A helical minibinder against a Rhodobacterales virulence factor domain

The starting design was a 93-residue minibinder that lay with its second and third helices against the target, a virulence factor domain-containing protein from Rhodobacterales. Every structure and binding effect described here was computed, not measured.

Target sequence: MAQITLVYWRDIPAQIIAGKGRRGVKKPLPERFEQAIDRAAMKIGAKDSDAYLAEWRKVAAGEEPGDDAEAAEAVLARILSDYDTARLRALIANDGWEPPSS

Starting design: SKEKEEALRKLEILRKGAEEFIKKVEEKGEDALAEEIKEVAKEFAKIVFSLPGLSLESFHKLRRKAAKAYLNKDLKSAKAFLEKVKELIKENQ

This is the structural model for those sequences.
């Protein structure tokens, strides 16, 4: 079992951390996620680094079967499935936040 | 162009500061200096946000690398930031 931490900017995922401490596997998401963050963050403006940094967050996401690398791959597959192109576009359009659907 | 000269000046401040700090982290260990890595990355991000004359793509890439050093508090992320700074200096010479 590996502990999972997800890194987000607002509601856009950016990185998977599988395992404990500084020796955990850090798995980046595909470039389109970082590009979505760039586009969503463009509205913060160039002179507000504190606001930009404050939107980055680590979220405890439970445990995943396997070793650190196997767990990271399984979580990656689920994120890729959950965050299709349409969802990323909606997040960008709503400044990095999940749109109000409910 | 005066914006390019200002950008190069600030990029050199970042390069020199990052090189000196990375050397310190290599000597003392990233676990011992984790909170200092975070605070130094925060200060570098302030300088990144003040850079004039960068393309939007270059600005985004550089601020993401500063953010990763801030969040991960590790030597690898700090080195990736330094390498991007060096790349931008070379592109703007």
């Amino acid at each position: 079992m590996a502990q999972i931490t997800l890194v987000y900017w607002r509601d856009i995922p950016a990185q998977i951390i599988a395992g404990k401490g500084r020796r955990g596997v850090k798995k980046p998401l595909p470039e389109r996620f970082e590009q979505a963050i760039d586009r969503a963050a463009m509205k913060i403006g160039a002179k507000d680094s504190d606001a930009y940094l404050a939107e980055w967050r680590k979220v405890a996401a439970g445990e995943e079967p396997g070793d650190d690398a196997e767990a990271a791959e399984a979580v990656l597959a689920r994120i890729l499935s959950d965050y299709d192109t349409a969802r990323l576009r909606a997040l960008i359009a709503n400044d990095g936040w999940e749109p109000p659907s409910s | 162009s005066k914006e390019k000269e200002e950008a190069l000046r600030k990029l050199e401040i970042l390069r020199k500061g990052a090189e000196e700090f990375i050397k310190k982290v290599e000597e003392k260990g990233e676990d011992a200096l984790a909170e200092e890595i975070k605070e130094v990355a925060k200060e570098f991000a302030k300088i990144v946000f003040s850079l004039p004359g960068l393309s939007l793509e270059s600005f985004h890439k550089l601020r993401r690398k500063a953010a990763k050093a801030y969040l991960n508090k590790d030597l690898k992320s700090a080195k990736a930031f330094l390498e991007k700074v060096k790349e931008l200096i070379k592109e703007n010479q």

On binder helix 2, K42 leaned on target L53, and F49 covered the target's A46 to S49 stretch and Y52. On helix 3, R63, A67, Y70 and L71 lay across target Y52, L53 and W56, while H60 met target D38, R64 formed salt bridges with target E34 and D38, and K68 also paired with that E34. Binder loop residues E30, D31 and K73 gathered around target R22.

With K65E, the binder was predicted to interact with the target more strongly than the starting design did. This helix 3 position made no lasting target contact as either lysine or glutamate, so its contacts did not explain the gain. The variant became the current lead.

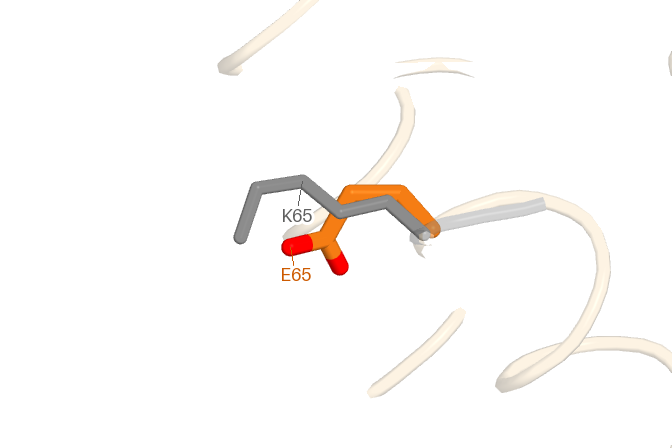
Binder swap K65E, old side chain in gray and new in orange, with no target residue (blue in the close-ups) near enough to draw. Only one of the repeated predictions is pictured each time, with dashes for its possible hydrogen bonds; some don't hold up in repeat predictions, and the text doesn't count them.

For A45M+R63A, predicted association was heavily disfavored relative to the current lead. On helix 2, M45 kept the alanine's contact with target L53, and on helix 3, A63 still met target Y52. Binder F49, however, lost that tyrosine as H60 picked it up. A bulkier residue beside a truncated one may have reseated the helices, though the round could not apportion the damage.

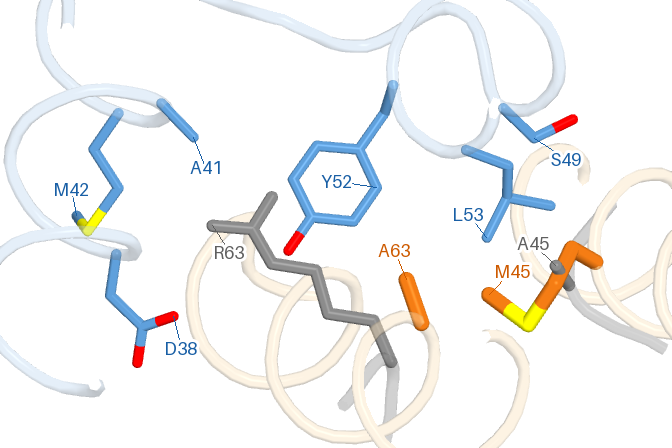
Binder swaps A45M+R63A with target D38, A41, M42, S49, Y52 and L53.

In the D31Y mutant, predicted target binding was greatly diminished. The loop aspartate had formed a salt bridge with target R22, and with tyrosine there the binder could not be placed reliably. Both the lost charge and the added bulk may have contributed.

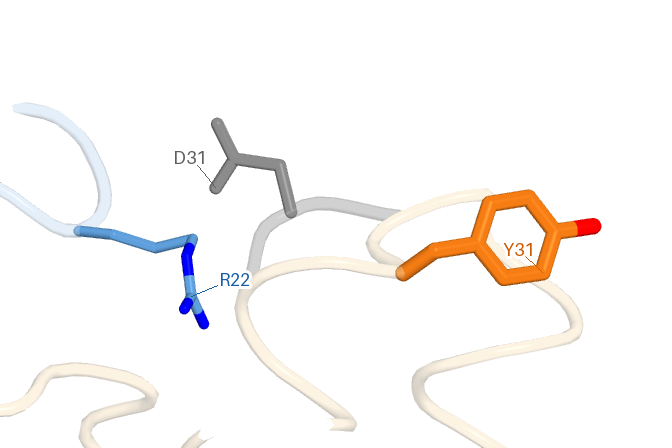
Binder swap D31Y beside target R22, laid onto the earlier design's pose.

The computed outcome of E30D+A67S for target engagement was a large loss. In the current lead, loop residue E30 only grazed target R22, whereas A67 on helix 3 rested against target W56. The variant had no dependable docking arrangement. A hydroxyl could be costly in that nonpolar contact, but neither swap was tested alone.

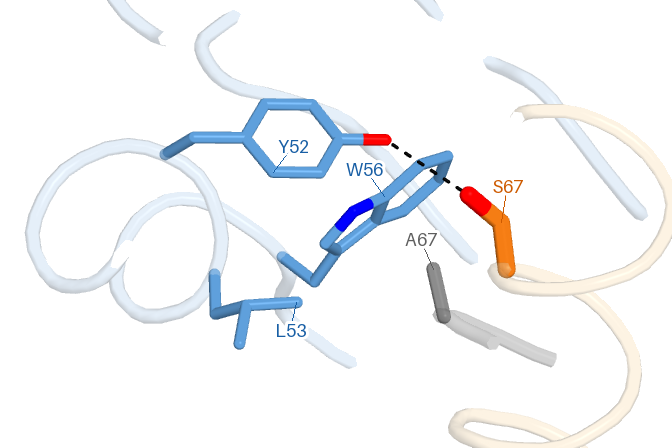
Binder swap A67S with target Y52, L53 and W56.

Given L71E, the variant was expected to fall far short of the current lead in binding. The leucine, late in helix 3, had lain against target W56 and made a backbone hydrogen bond with target K58. No trustworthy complex emerged with glutamate, probably because a carboxylate is expensive to strip of water and a poor substitute for leucine against an indole ring.

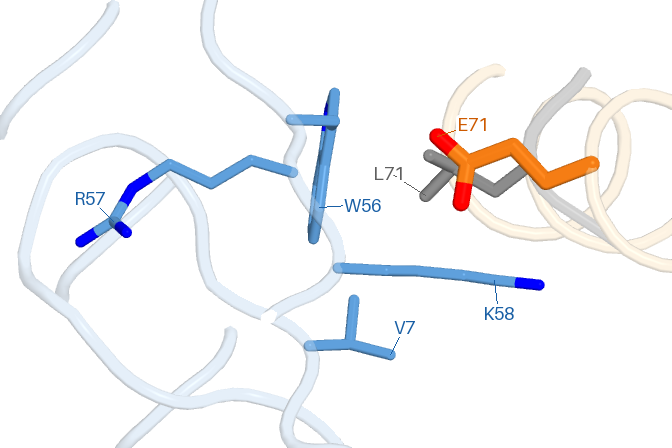
Binder swap L71E laid onto the earlier design's pose, with target V7, W56, R57 and K58.

The modelled binding outcome for D31W+F49K, compared with the current lead, was a heavy loss. The pair removed both the acid facing target R22 and the helix 2 ring that covered target D48, S49 and Y52. The binder's position became uncertain, and either swap could have been responsible.

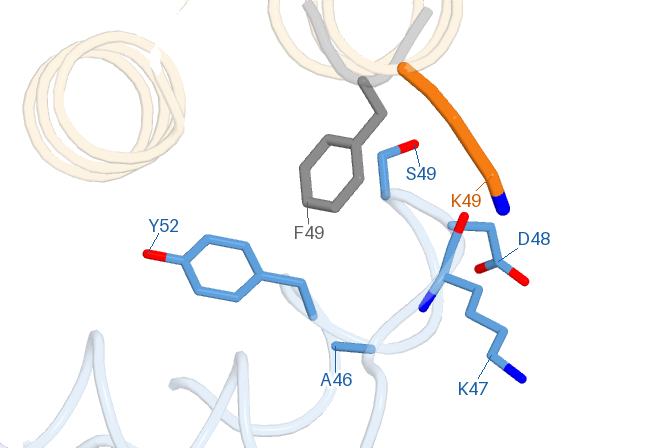
Binder swap F49K laid onto the earlier design's pose, with target A46, K47, D48, S49 and Y52.

Carrying D31A, the binder formed a weaker predicted interaction than the current lead. Alanine gave up the salt bridge to target R22 and found no steady partner. Binder E30 settled against that arginine, while L71 lost its backbone hydrogen bond with target K58. The penalty was smaller than with tyrosine, suggesting that the charge mattered and that a large ring added a cost of its own.

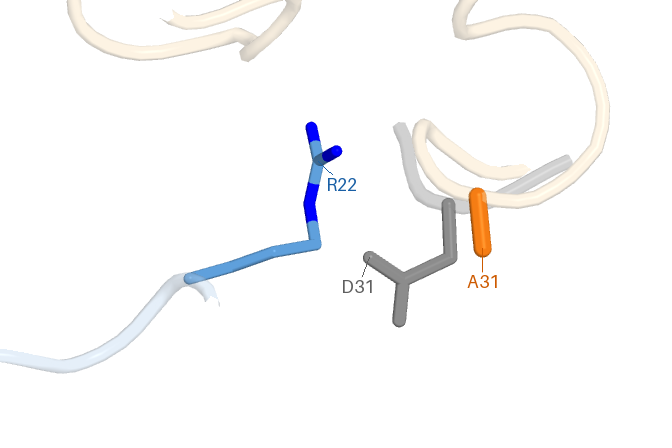
Binder swap D31A beside target R22.

For D31G+R64E, modelled association was strongly disfavored. Binder D31 had paired with target R22, and R64 on helix 3 with target E34 and D38. The variant found no convincing seat. A glutamate facing those acids would be expected to repel them, although its effect could not be separated from that of the loop glycine.

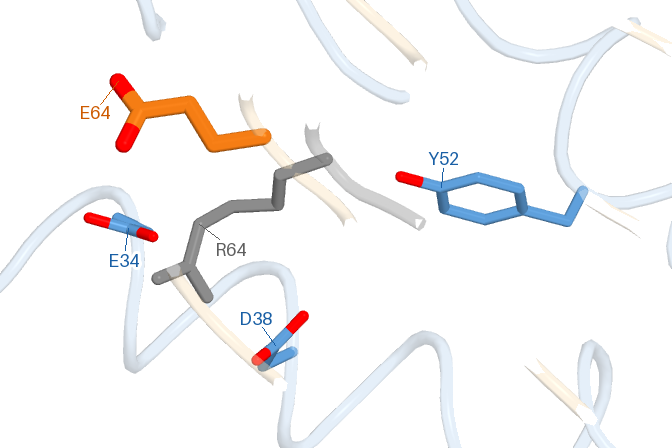
Binder swap R64E with target E34, D38 and Y52.

The R63H mutant showed sharply diminished binding in the prediction. The arginine had lain along target Y52, and with histidine the complex was poorly defined. A short, rigid ring perhaps could not reproduce the reach of arginine, which would also fit the earlier loss when alanine was there as part of a pair.

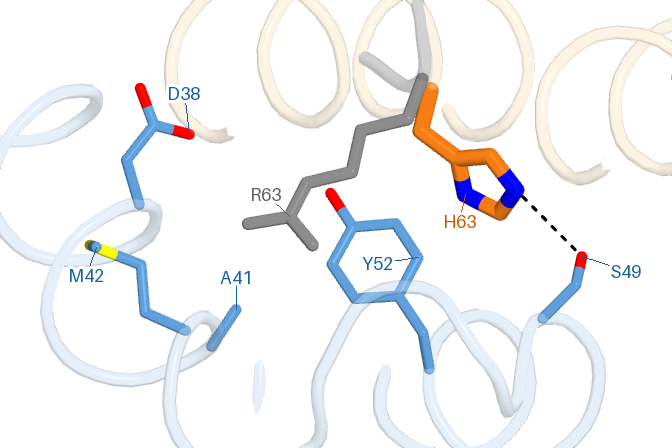
Binder swap R63H with target D38, A41, M42, S49 and Y52.

The outcome of A67M for predicted engagement was a severe loss. The alanine's methyl group had sat against target W56, and the methionine variant could not be docked with any certainty. Since methionine is also nonpolar, lack of room was the likelier problem.

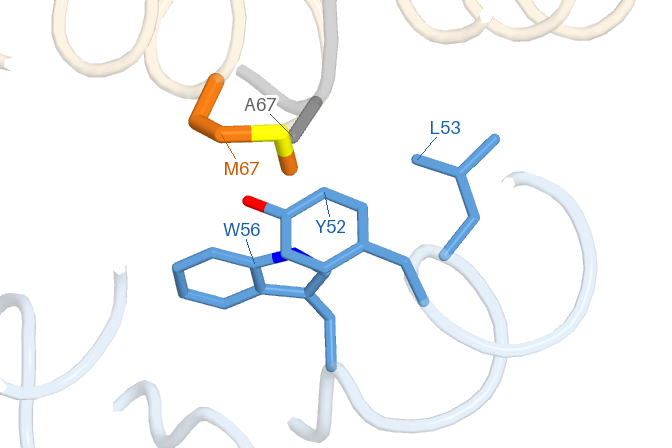
Binder swap A67M with target Y52, L53 and W56.

With D31Q+K68R, the variant was expected to bind far less well than the current lead. Glutamine removed the charge that paired with target R22, while arginine kept the charge of a helix 3 lysine that by then only brushed target E34. No reliable placement resulted. The loss agreed with the other swaps at binder position 31, but K68R may have shared in it.

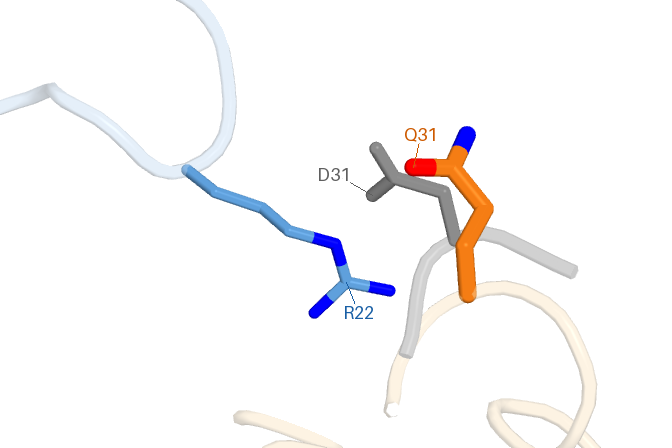
Binder swap D31Q beside target R22.

The predicted binding outcome for L56E+K68L, set against the current lead, was a gain. On helix 3, L56 had hardly reached target M42, whereas E56 packed against it. L68 exchanged the lysine's marginal contact with target E34 for packing against target W56. Binder F49, H60 and R64 also gained contacts with target K47, M42 and W56, respectively, although L71 lost its backbone hydrogen bond with target K58. Fuller coverage of the methionine and tryptophan was a plausible reason, but neither swap could be credited alone. Both joined K65E in the current lead.

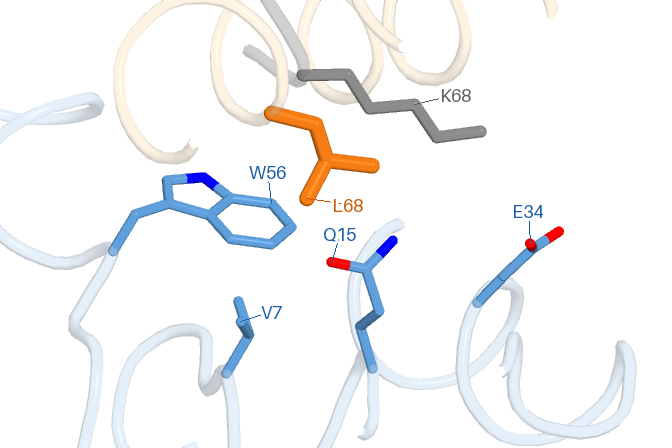
Binder swap K68L with target V7, Q15, E34 and W56.

Carrying K73Q, the binder made a stronger computed interaction than the current lead. This loop position only skimmed target R22 before and after, but binder D31 gained a salt bridge with target R23. Removing a positive charge near these target arginines may have let them approach the binder's acids more easily. The swap was carried forward.

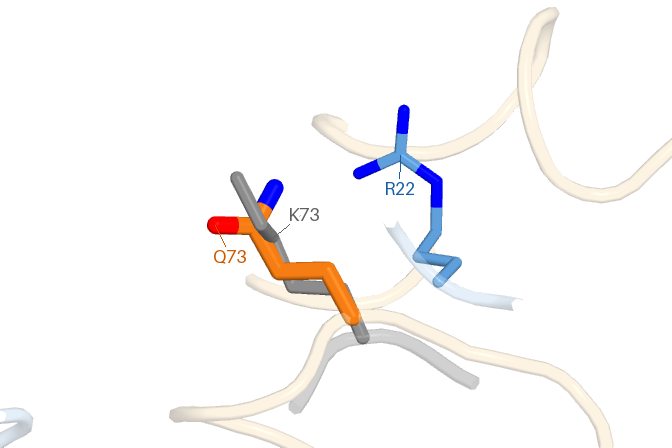
Binder swap K73Q beside target R22.

For A45F, predicted association was disfavored relative to the current lead. Alanine had touched target L53, and the ring reached target S49 and Y52 as well. New contacts appeared elsewhere too, including salt bridges from binder K61 to target E31 and E34, but binder H60 lost target M42 and R64 lost its bridge to target D38. The ring seemed to have bought its contacts by shifting helix 3 from a better fit.

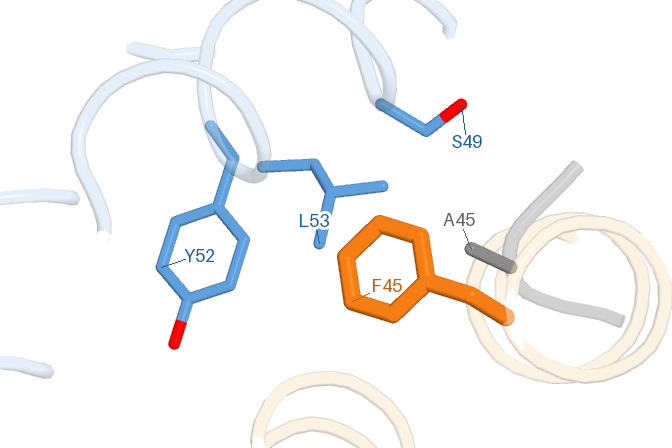
Binder swap A45F with target S49, Y52 and L53.

In the A67V mutant, modelled binding was much diminished. Valine touched target Y52 and L53 in addition to W56, yet binder A45 came away from that leucine, L68 from the tryptophan, and E30 from target R22. As with methionine, the position appeared too tight, with even a small branched side chain acting as a wedge.

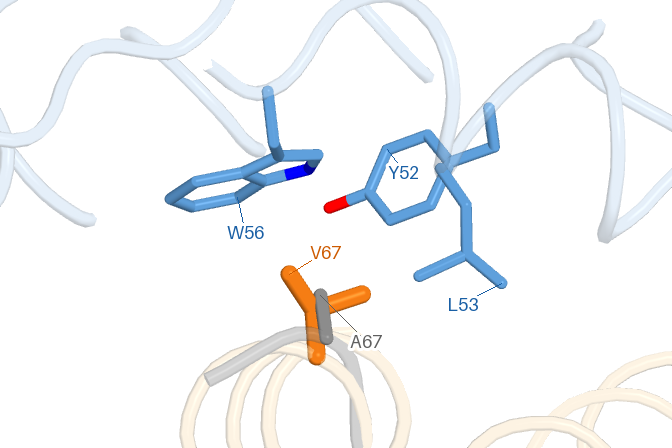
Binder swap A67V with target Y52, L53 and W56.

The computed effect of A45G on engagement was a loss. Glycine gave up target L53 and only grazed target S49. Binder L71 regained its backbone hydrogen bond with target K58 but slipped off target V7 and R57. Alanine apparently supplied enough side chain to reach the leucine without crowding it, and glycine may also have loosened helix 2.

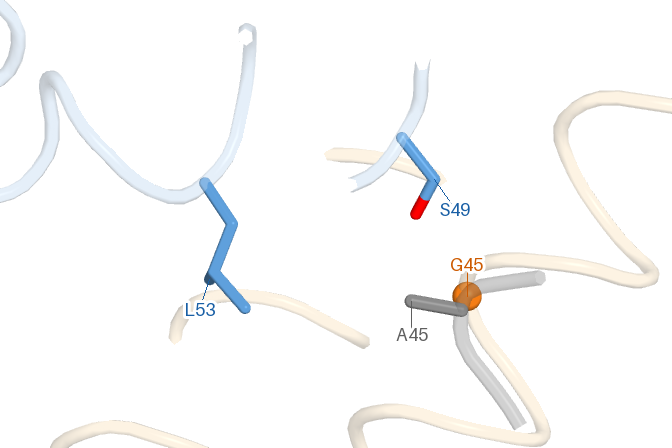
Binder swap A45G with target S49 and L53.

Given K46P, the variant was expected to fall well below the current lead in binding. The lysine had only glancing contacts with target S49 and D50, and proline kept the first, while binder D31 lost its bridge to target R23. Those changes seemed small for so large a drop. More likely, proline, lacking a backbone amide hydrogen, disturbed helix 2 between A45 and F49.

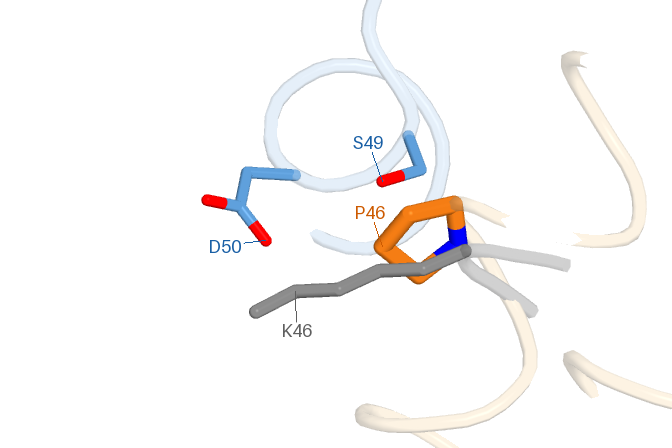
Binder swap K46P with target S49 and D50.

The predicted binding outcome for K61E, against the current lead, was about even. The helix 3 lysine had scarcely met target E34, whereas glutamate made a backbone hydrogen bond with it but brought like charges together. Binder R63 gained a salt bridge with target D38 as R64 lost its bridge to target E34. These changes may have cancelled, and the swap was not kept.

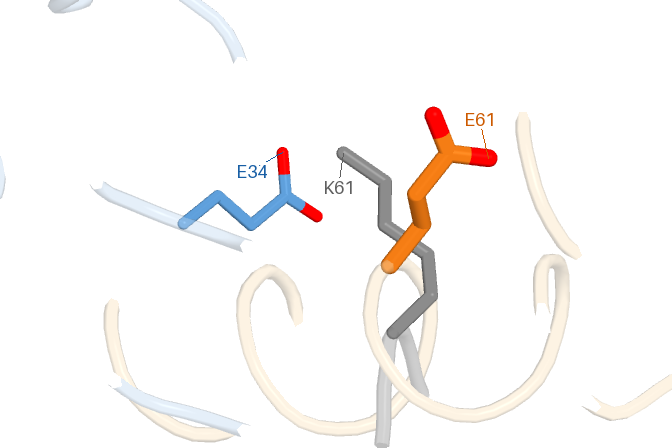
Binder swap K61E beside target E34.

The best design overall was L56E+K65E+K68L+K73Q, with a confidently modelled interface and predicted binding far better than that of the start.

Final design: SKEKEEALRKLEILRKGAEEFIKKVEEKGEDALAEEIKEVAKEFAKIVFSLPGLSEESFHKLRREAALAYLNQDLKSAKAFLEKVKELIKENQ

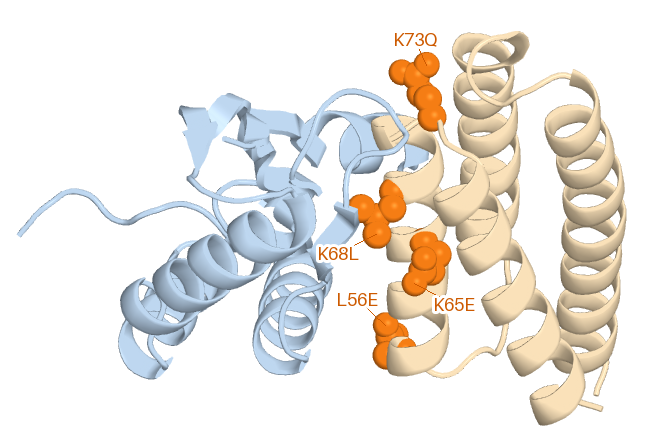
The final complex, target in pale blue and binder in pale orange, with side chains that differ from the start as orange spheres.

The predictions favored a binder that fitted closely over target Y52, L53 and W56. That meant alanine at binder positions 45 and 67, a long arginine at 63 and a nonpolar leucine at 71, with the ring of F49 alongside, though that ring was only tested in a pair. Around this patch they favored complementary charges: binder D31 facing target R22 and R23, neutral glutamine over lysine at nearby 73, and, judging from its contacts and one paired swap, R64 facing target E34 and D38. Binder E56 against target M42 and L68 against target W56 were favored together, and binder E65 helped without a steady contact. The things to avoid in the binder were extra bulk at 45 or 67, glycine at 45, proline within helix 2, an acid at 71, and loss of the aspartate at 31 or the arginine at 63.